The starting design is a 72-residue minibinder against a flavin reductase family protein from an unclassified Pseudomonas.

Target sequence: MQPEIFKEGMRRLAASVCIITTQDLMGVRYGITATAVCSVTADPPMLLCCMNRSNGSYDSFLKSGRFAVNLLGTRDNSIATRFAGRLSADERFQDGDWGELATGAPVLLTAEACFDCETAQVIDVGTHTIFLGSIKEILLSQERSECLLYGDGQYGRFNIAKSA

Starting binder: MVTLYVVGRKRGSNEVVQYEIEIDEEELEKVLKEVAEELKDYDVRLFLREEGGTNKKAQELVEKYREIIAKQ

The two are predicted to dock like this:
Amino acid sequence: MQPEIFKEGMRRLAASVCIITTQDLMGVRYGITATAVCSVTADPPMLLCCMNRSNGSYDSFLKSGRFAVNLLGTRDNSIATRFAGRLSADERFQDGDWGELATGAPVLLTAEACFDCETAQVIDVGTHTIFLGSIKEILLSQERSECLLYGDGQYGRFNIAKSA
Amino acid sequence: MVTLYVVGRKRGSNEVVQYEIEIDEEELEKVLKEVAEELKDYDVRLFLREEGGTNKKAQELVEKYREIIAKQ
Repeated sequence: MQPEIFKEGMRRLAASVCIITTQDLMGVRYGITATAVCSVTADPPMLLCCMNRSNGSYDSFLKSGRFAVNLLGTRDNSIATRFAGRLSADERFQDGDWGELATGAPVLLTAEACFDCETAQVIDVGTHTIFLGSIKEILLSQERSECLLYGDGQYGRFNIAKSA
Repeated sequence: MVTLYVVGRKRGSNEVVQYEIEIDEEELEKVLKEVAEELKDYDVRLFLREEGGTNKKAQELVEKYREIIAKQ
């Protein structure tokens, strides 16, 4: 399979935009913009995310044993680009209203939802690692914006289909 | 072979431990017992890193010892 066909196909998969975050034992915070997040099971409550092992934060995510998934709304679009750019870890967290839940992973308090996880298992597949997370705590925003989406190289938003 | 990741924080202090152990599957329960005893005063996270799939027996042992350690 040619790599460009794979990439084009994946660009057509519209996905919710998240910031995946962790904190190491020294208190340094790490975060990346990601779309490869999936609900796994409600009982026990689990999700997964996929991370390229070449990512500079990969080792910190692997070793910390915890991570949060911060589901972005349209009000947090600038944070999505910030965590996808070239800023250092320290610089990335200078914007946004960050707190912590049960595991101590950074959570974005303005996010549509935060899923605070302990790492349950990791599975290496090709260039990526699947991180299975046991969800320990969920924070839901009381004031909703529309969920932020990414597809075809562009940010968008979820529009509810009108009933017939 | 599996790799066990151990992250712990001693209860009532800022002391932390973080290490990984590469283990033959037949030795996994012995190692988990040693971790549980050595880190009995810690809040501990355990997880396995595996290649291309998952080992059901190994996962069941890790879950068993997560529960044992949580109750110590």

All structures and binding outcomes here are computational estimates, and none has been measured.

The binder's third strand runs alongside a target strand, with L48, E50 and loop residue G52 making backbone hydrogen bonds to target V122 and D124. Binder Y5, F47 and R49 gather around target L62, while V7, V16 and Q18 meet target L25. Binder R45 and R49 form salt bridges with target E118 and D124, respectively. Each mutant is compared with the template, the best design so far.

## Mutant 1: R49F

R49F is flagged as probably looser than the template in the prediction. On strand 3, R49 hydrogen-bonds to target Y58, pairs with D124 and lies against L62 and V122, despite the nearby positive charge of target R53. The mutant cannot be placed reliably, plausibly because phenylalanine supplies neither polar interaction.

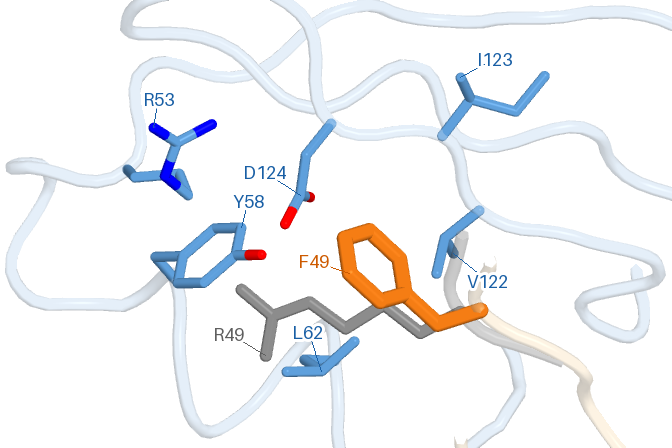
R49F laid onto the template's pose, with the old side chain gray, the new one orange and target residues, including Y58, L62 and D124, blue. Here and below, any dashes link polar atoms that lie close in one sampled model; the discussion ignores those that don't recur across predictions.

## Mutant 2: Y5L

If Y5L is applied, binding is predicted to go down. Y5 on strand 1 rests against target L62, and with leucine no dependable binding mode emerges. The shorter side chain may fail to reach that helix.

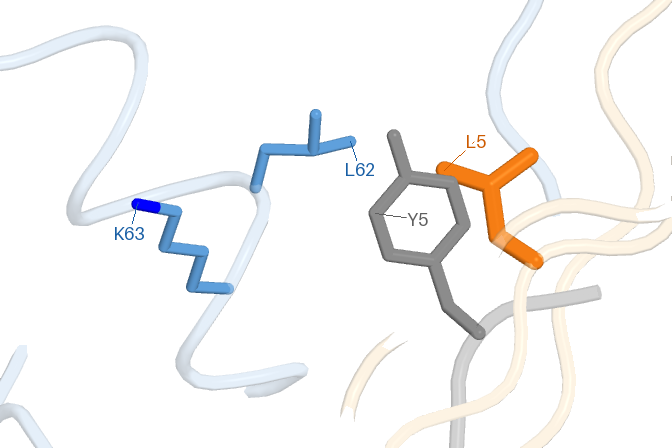
Y5L beside target L62 and K63.

## Mutant 3: E60K

Taken on its own, E60K appears to favor predicted binding. Neither residue at this helix 2 position keeps a contact with the target, so the contacts do not explain the gain. E60K enters the template.

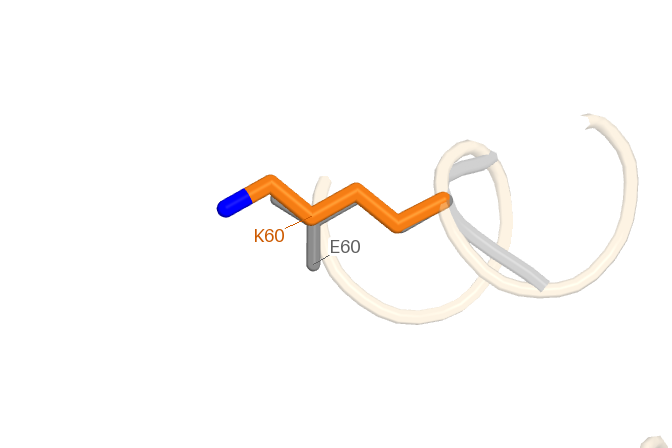
E60K, with no target residue close enough to draw.

## Mutant 4: Q59F

The computed binding verdict on Q59F is much worse. Q59 on helix 2 lies against target Q121, whereas the mutant has no settled placement. The ring may be hard to accommodate among this template's side chains.

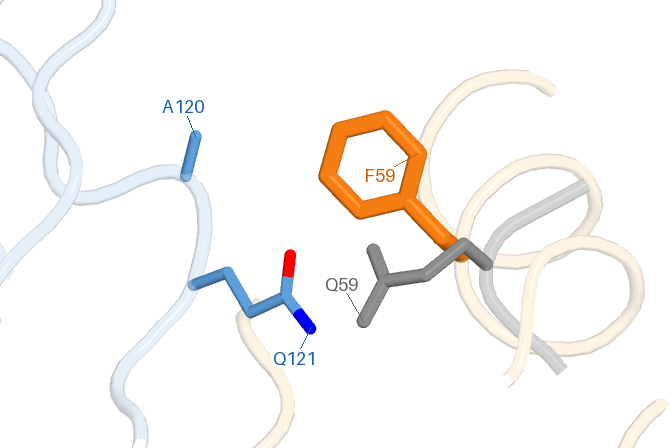
Q59F near target A120 and Q121.

## Mutant 5: R45N+Q59F

In summary, R45N+Q59F is a large predicted setback. Asparagine on strand 3 removes a positive charge near target R66 but also gives up the salt bridge to target E118. The complex remains uncertain, so this change does not rescue the phenylalanine that replaces Q59 beside target Q121.

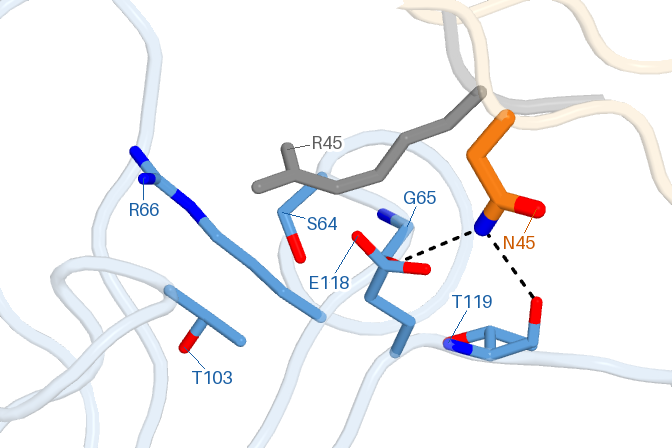
R45N with target G65, R66, E118 and T119.

## Mutant 6: R45N+L46I+T54I+Q59F

The prediction flags R45N+L46I+T54I+Q59F as probably much tighter than the template. N45 hydrogen-bonds to the backbone of target G65 and T119, and binder R66 takes over the salt bridge to E118. In the loop, I54 trades threonine's hydrogen bond to target Q121 for packing against Q121 and I123, while F59 covers Q121 and L132. Binder position 46 only grazes target T119, before and after.

Only L46I+T54I separates this mutant from the previous one. A reasonable inference is that I54 and F59 form a joint hydrophobic patch, though I46 could matter by adjusting the fold. All four changes are carried forward.

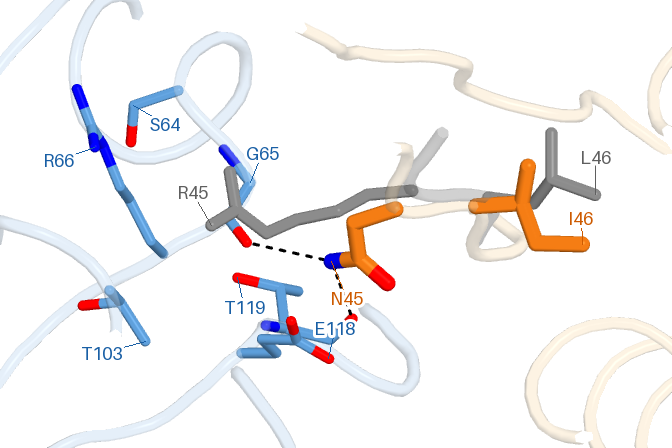
R45N and L46I with target G65, R66, E118 and T119.

## Mutant 7: R49I

If R49I is applied, binding is expected to fall sharply. Isoleucine cannot reproduce arginine's bonds to target Y58 and D124, and the mutant finds no convincing position. Both aromatic and aliphatic replacements have now lost, suggesting that nonpolar contact with target L62 and V122 is insufficient here.

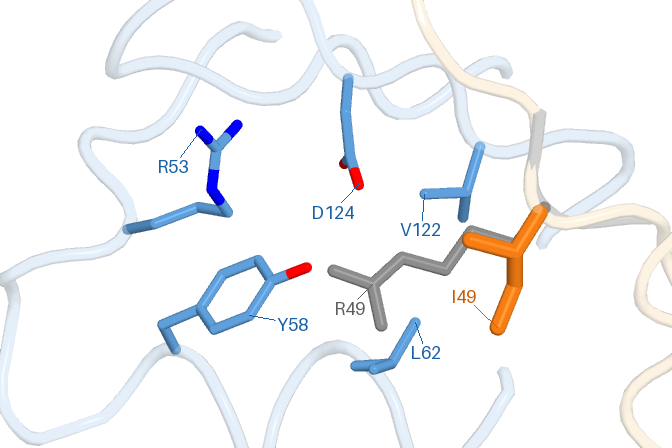
R49I among target R53, Y58, L62, V122 and D124.

## Mutant 8: V7N+Q18S+N45R+I54V

Taken as a set, V7N+Q18S+N45R+I54V appears to disfavor modelled binding strongly. N7 exchanges strand 1 packing against target L25 and S64 for a hydrogen bond to the K63 backbone. On strand 2, S18 loses target K63 and only brushes L25. R45 reclaims target E118 from binder R66 but forfeits asparagine's bonds to the target backbone, while V54 keeps isoleucine's partners. Thinner packing and the reversal at 45 are both plausible causes.

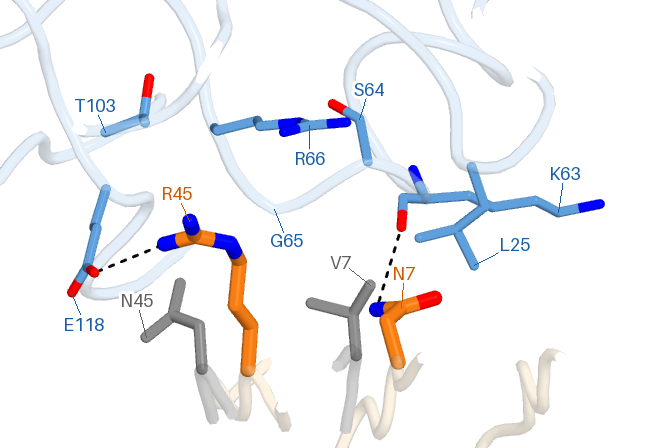
N45R and V7N with target L25, K63, S64 and E118.

## Mutant 9: F47V+L48F+E51A+G52T

For F47V+L48F+E51A+G52T, the predicted verdict is greatly worsened binding. In the template, F47 fills a site formed by target L62, G65, T119, A120 and V122. Binder L48 and G52 pair with the target backbone, and E51 scarcely reaches D124. The mutant yields no trustworthy arrangement. Valine may underfill the site, or threonine may strain the glycine turn, but neither is tested alone.

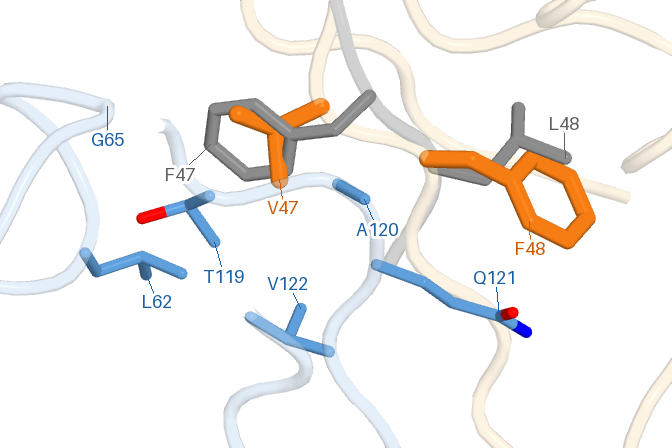
F47V and L48F with target L62, T119, Q121 and V122.

## Mutant 10: A58L+I69L

A58L+I69L sums up as a predicted improvement. Neither helix 2 position holds a target contact before or after, and the only new proximity, binder R66 to target K136, brings like charges together. The contacts do not account for the gain, though better internal packing might. Both changes join the template.

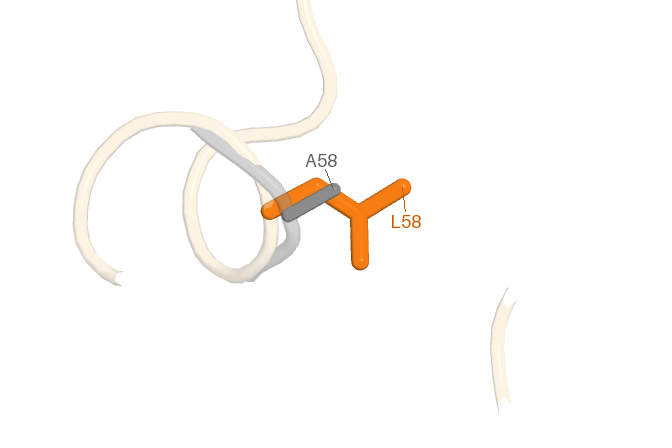
A58L, with no target residue within drawing range.

## Mutant 11: N14D

N14D is flagged as probably indistinguishable from the template in computed binding. This loop position has no lasting target contact as either amide or acid. Binder R49 picks up packing against target D124 without evident benefit, and the template stays.

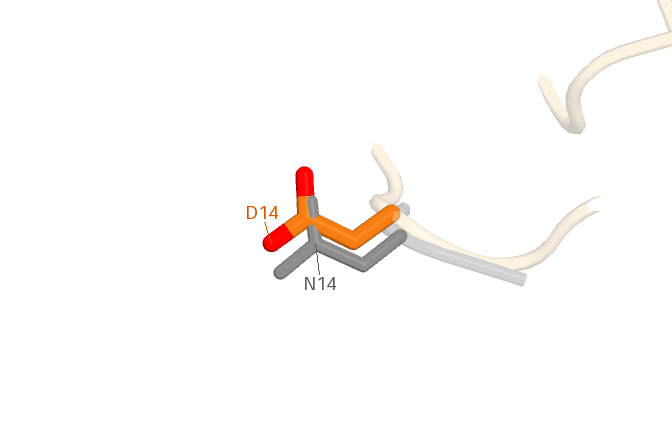
N14D, with no target residue near enough to show.

## Mutant 12: N14D+K33E

If N14D+K33E is applied, predicted binding stays about flat. The loop and helix 1 positions both remain off the interface, which may be why the added negative charge is tolerated. Binder R66 is no longer close to target K136. Neither change is kept.

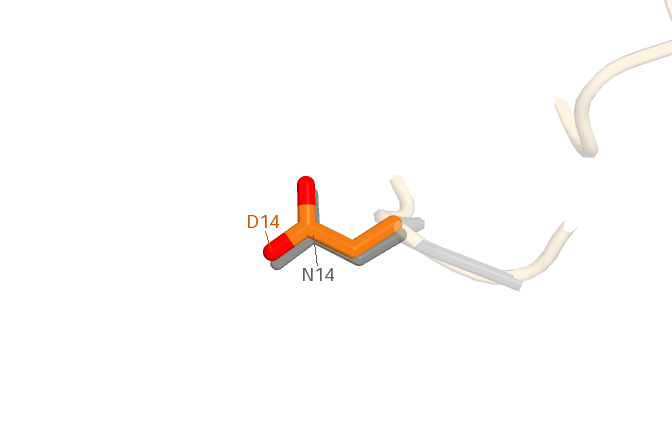
N14D in the double mutant, with no target residue close enough to appear.

## Mutant 13: E37K

By itself, E37K appears binding-neutral in the prediction. Neither glutamate nor lysine engages the target from this helix 1 position. Binder R66 again parts from target K136 to no advantage, suggesting that their proximity costs little. The template is unchanged.

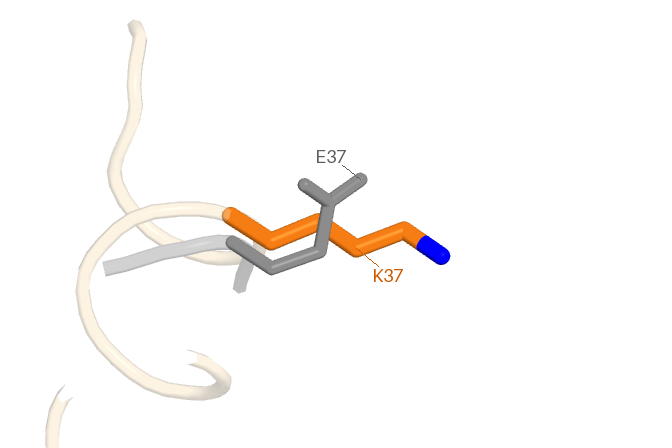
E37K, too far from the target for any of its residues to be drawn.

## Mutant 14: Y5A+N45G+L48I+E50L

The modelled verdict on Y5A+N45G+L48I+E50L is far weaker binding. The changes remove the ring against target L62, the amide bonding to G65 and T119, and the carboxylate bonding to Q121. Binder L48 and E50 also carry the strand pairing, which new side chains could in principle preserve. With no reliable structure for the complex, the loss cannot be traced to one change.

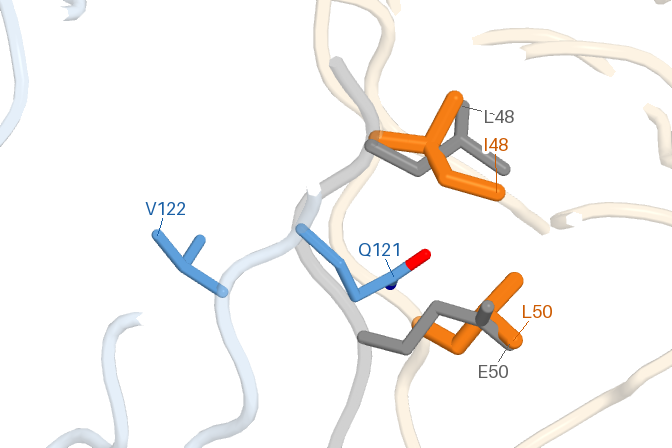
E50L and L48I laid onto the template's pose, beside target Q121 and V122.

## Mutant 15: Q18Y+N45R+F47Y+N55S

Overall, Q18Y+N45R+F47Y+N55S is a major computed setback. Y47 hydrogen-bonds to the backbone of target L62 and G65 but loses packing against L62, A120 and V122. Y18 keeps target K63 and loses L25, R45 again displaces binder R66 from target E118, and loop position 55 stays out of contact. The Y47 hydroxyl may pull the ring from its seat, although N45R, shared with mutant 8, is also a suspect.

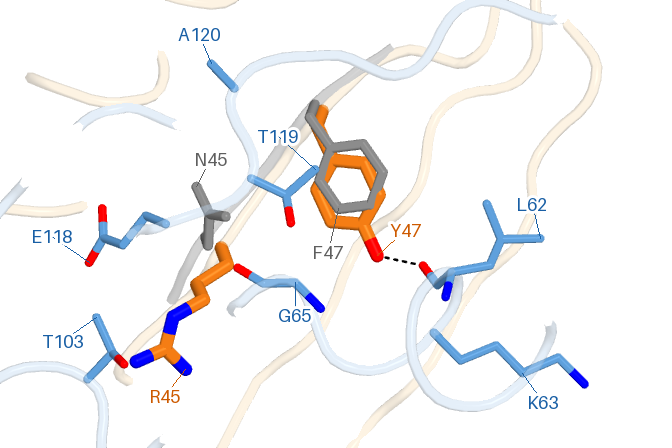
F47Y and N45R with target L62, G65, E118 and T119.

## Mutant 16: Y19L

The prediction flags Y19L as probably no different from the template. Neither side chain makes a persistent target contact from this strand 2 position. Added packing between binder R49 and target D124 again brings no clear gain, and the change is dropped.

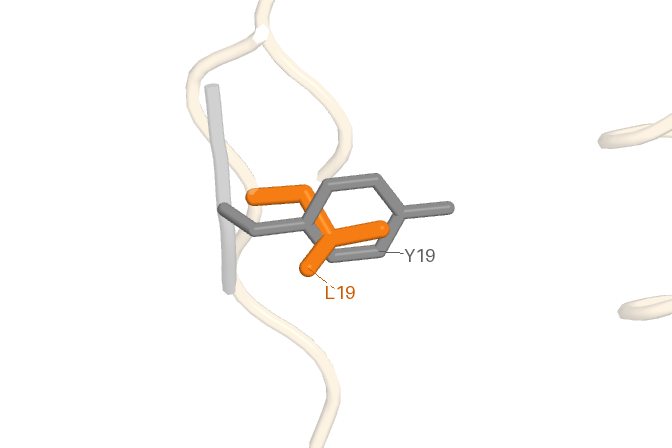
Y19L, with no target residue near enough to include.

## The final design

The best design is mutant 10, which carries R45N+L46I+T54I+A58L+Q59F+E60K+I69L. It is predicted to bind far better than the start, with a confidently modelled interface.

Final binder: MVTLYVVGRKRGSNEVVQYEIEIDEEELEKVLKEVAEELKDYDVNIFLREEGGINKKLFKLVEKYREILAKQ

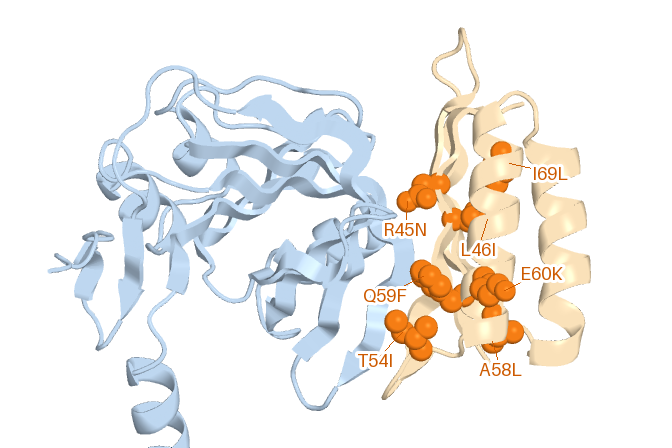
The whole final complex, with the target pale blue, the binder pale orange and side chains that differ from the start as orange spheres.

The predictions favor a binder that pairs its backbone with target V122 and D124 through positions 48, 50 and 52. Along that strand, they favor phenylalanine at 47 between target L62 and V122, and arginine at 49 to reach Y58 and D124. Binder Y5, V7 and Q18 supply flanking contact around target L62 and L25.

The largest predicted gain combines a short amide at 45, isoleucines at 46 and 54, and an aromatic ring at 59, with 54 and 59 covering target Q121, I123 and L132 and binder R66 pairing with E118. These are best transferred together, since F59 loses both alone and with only N45. K60 and the L58 and L69 pair help without steady target contact.

The predictions argue against hydrophobic replacements for R49 and against shrinking Y5. Replacing F47, trimming Q18 and restoring R45 also look risky, though that evidence comes only from combined changes. The changes tried at binder positions 14, 19, 33 and 37 make little predicted difference.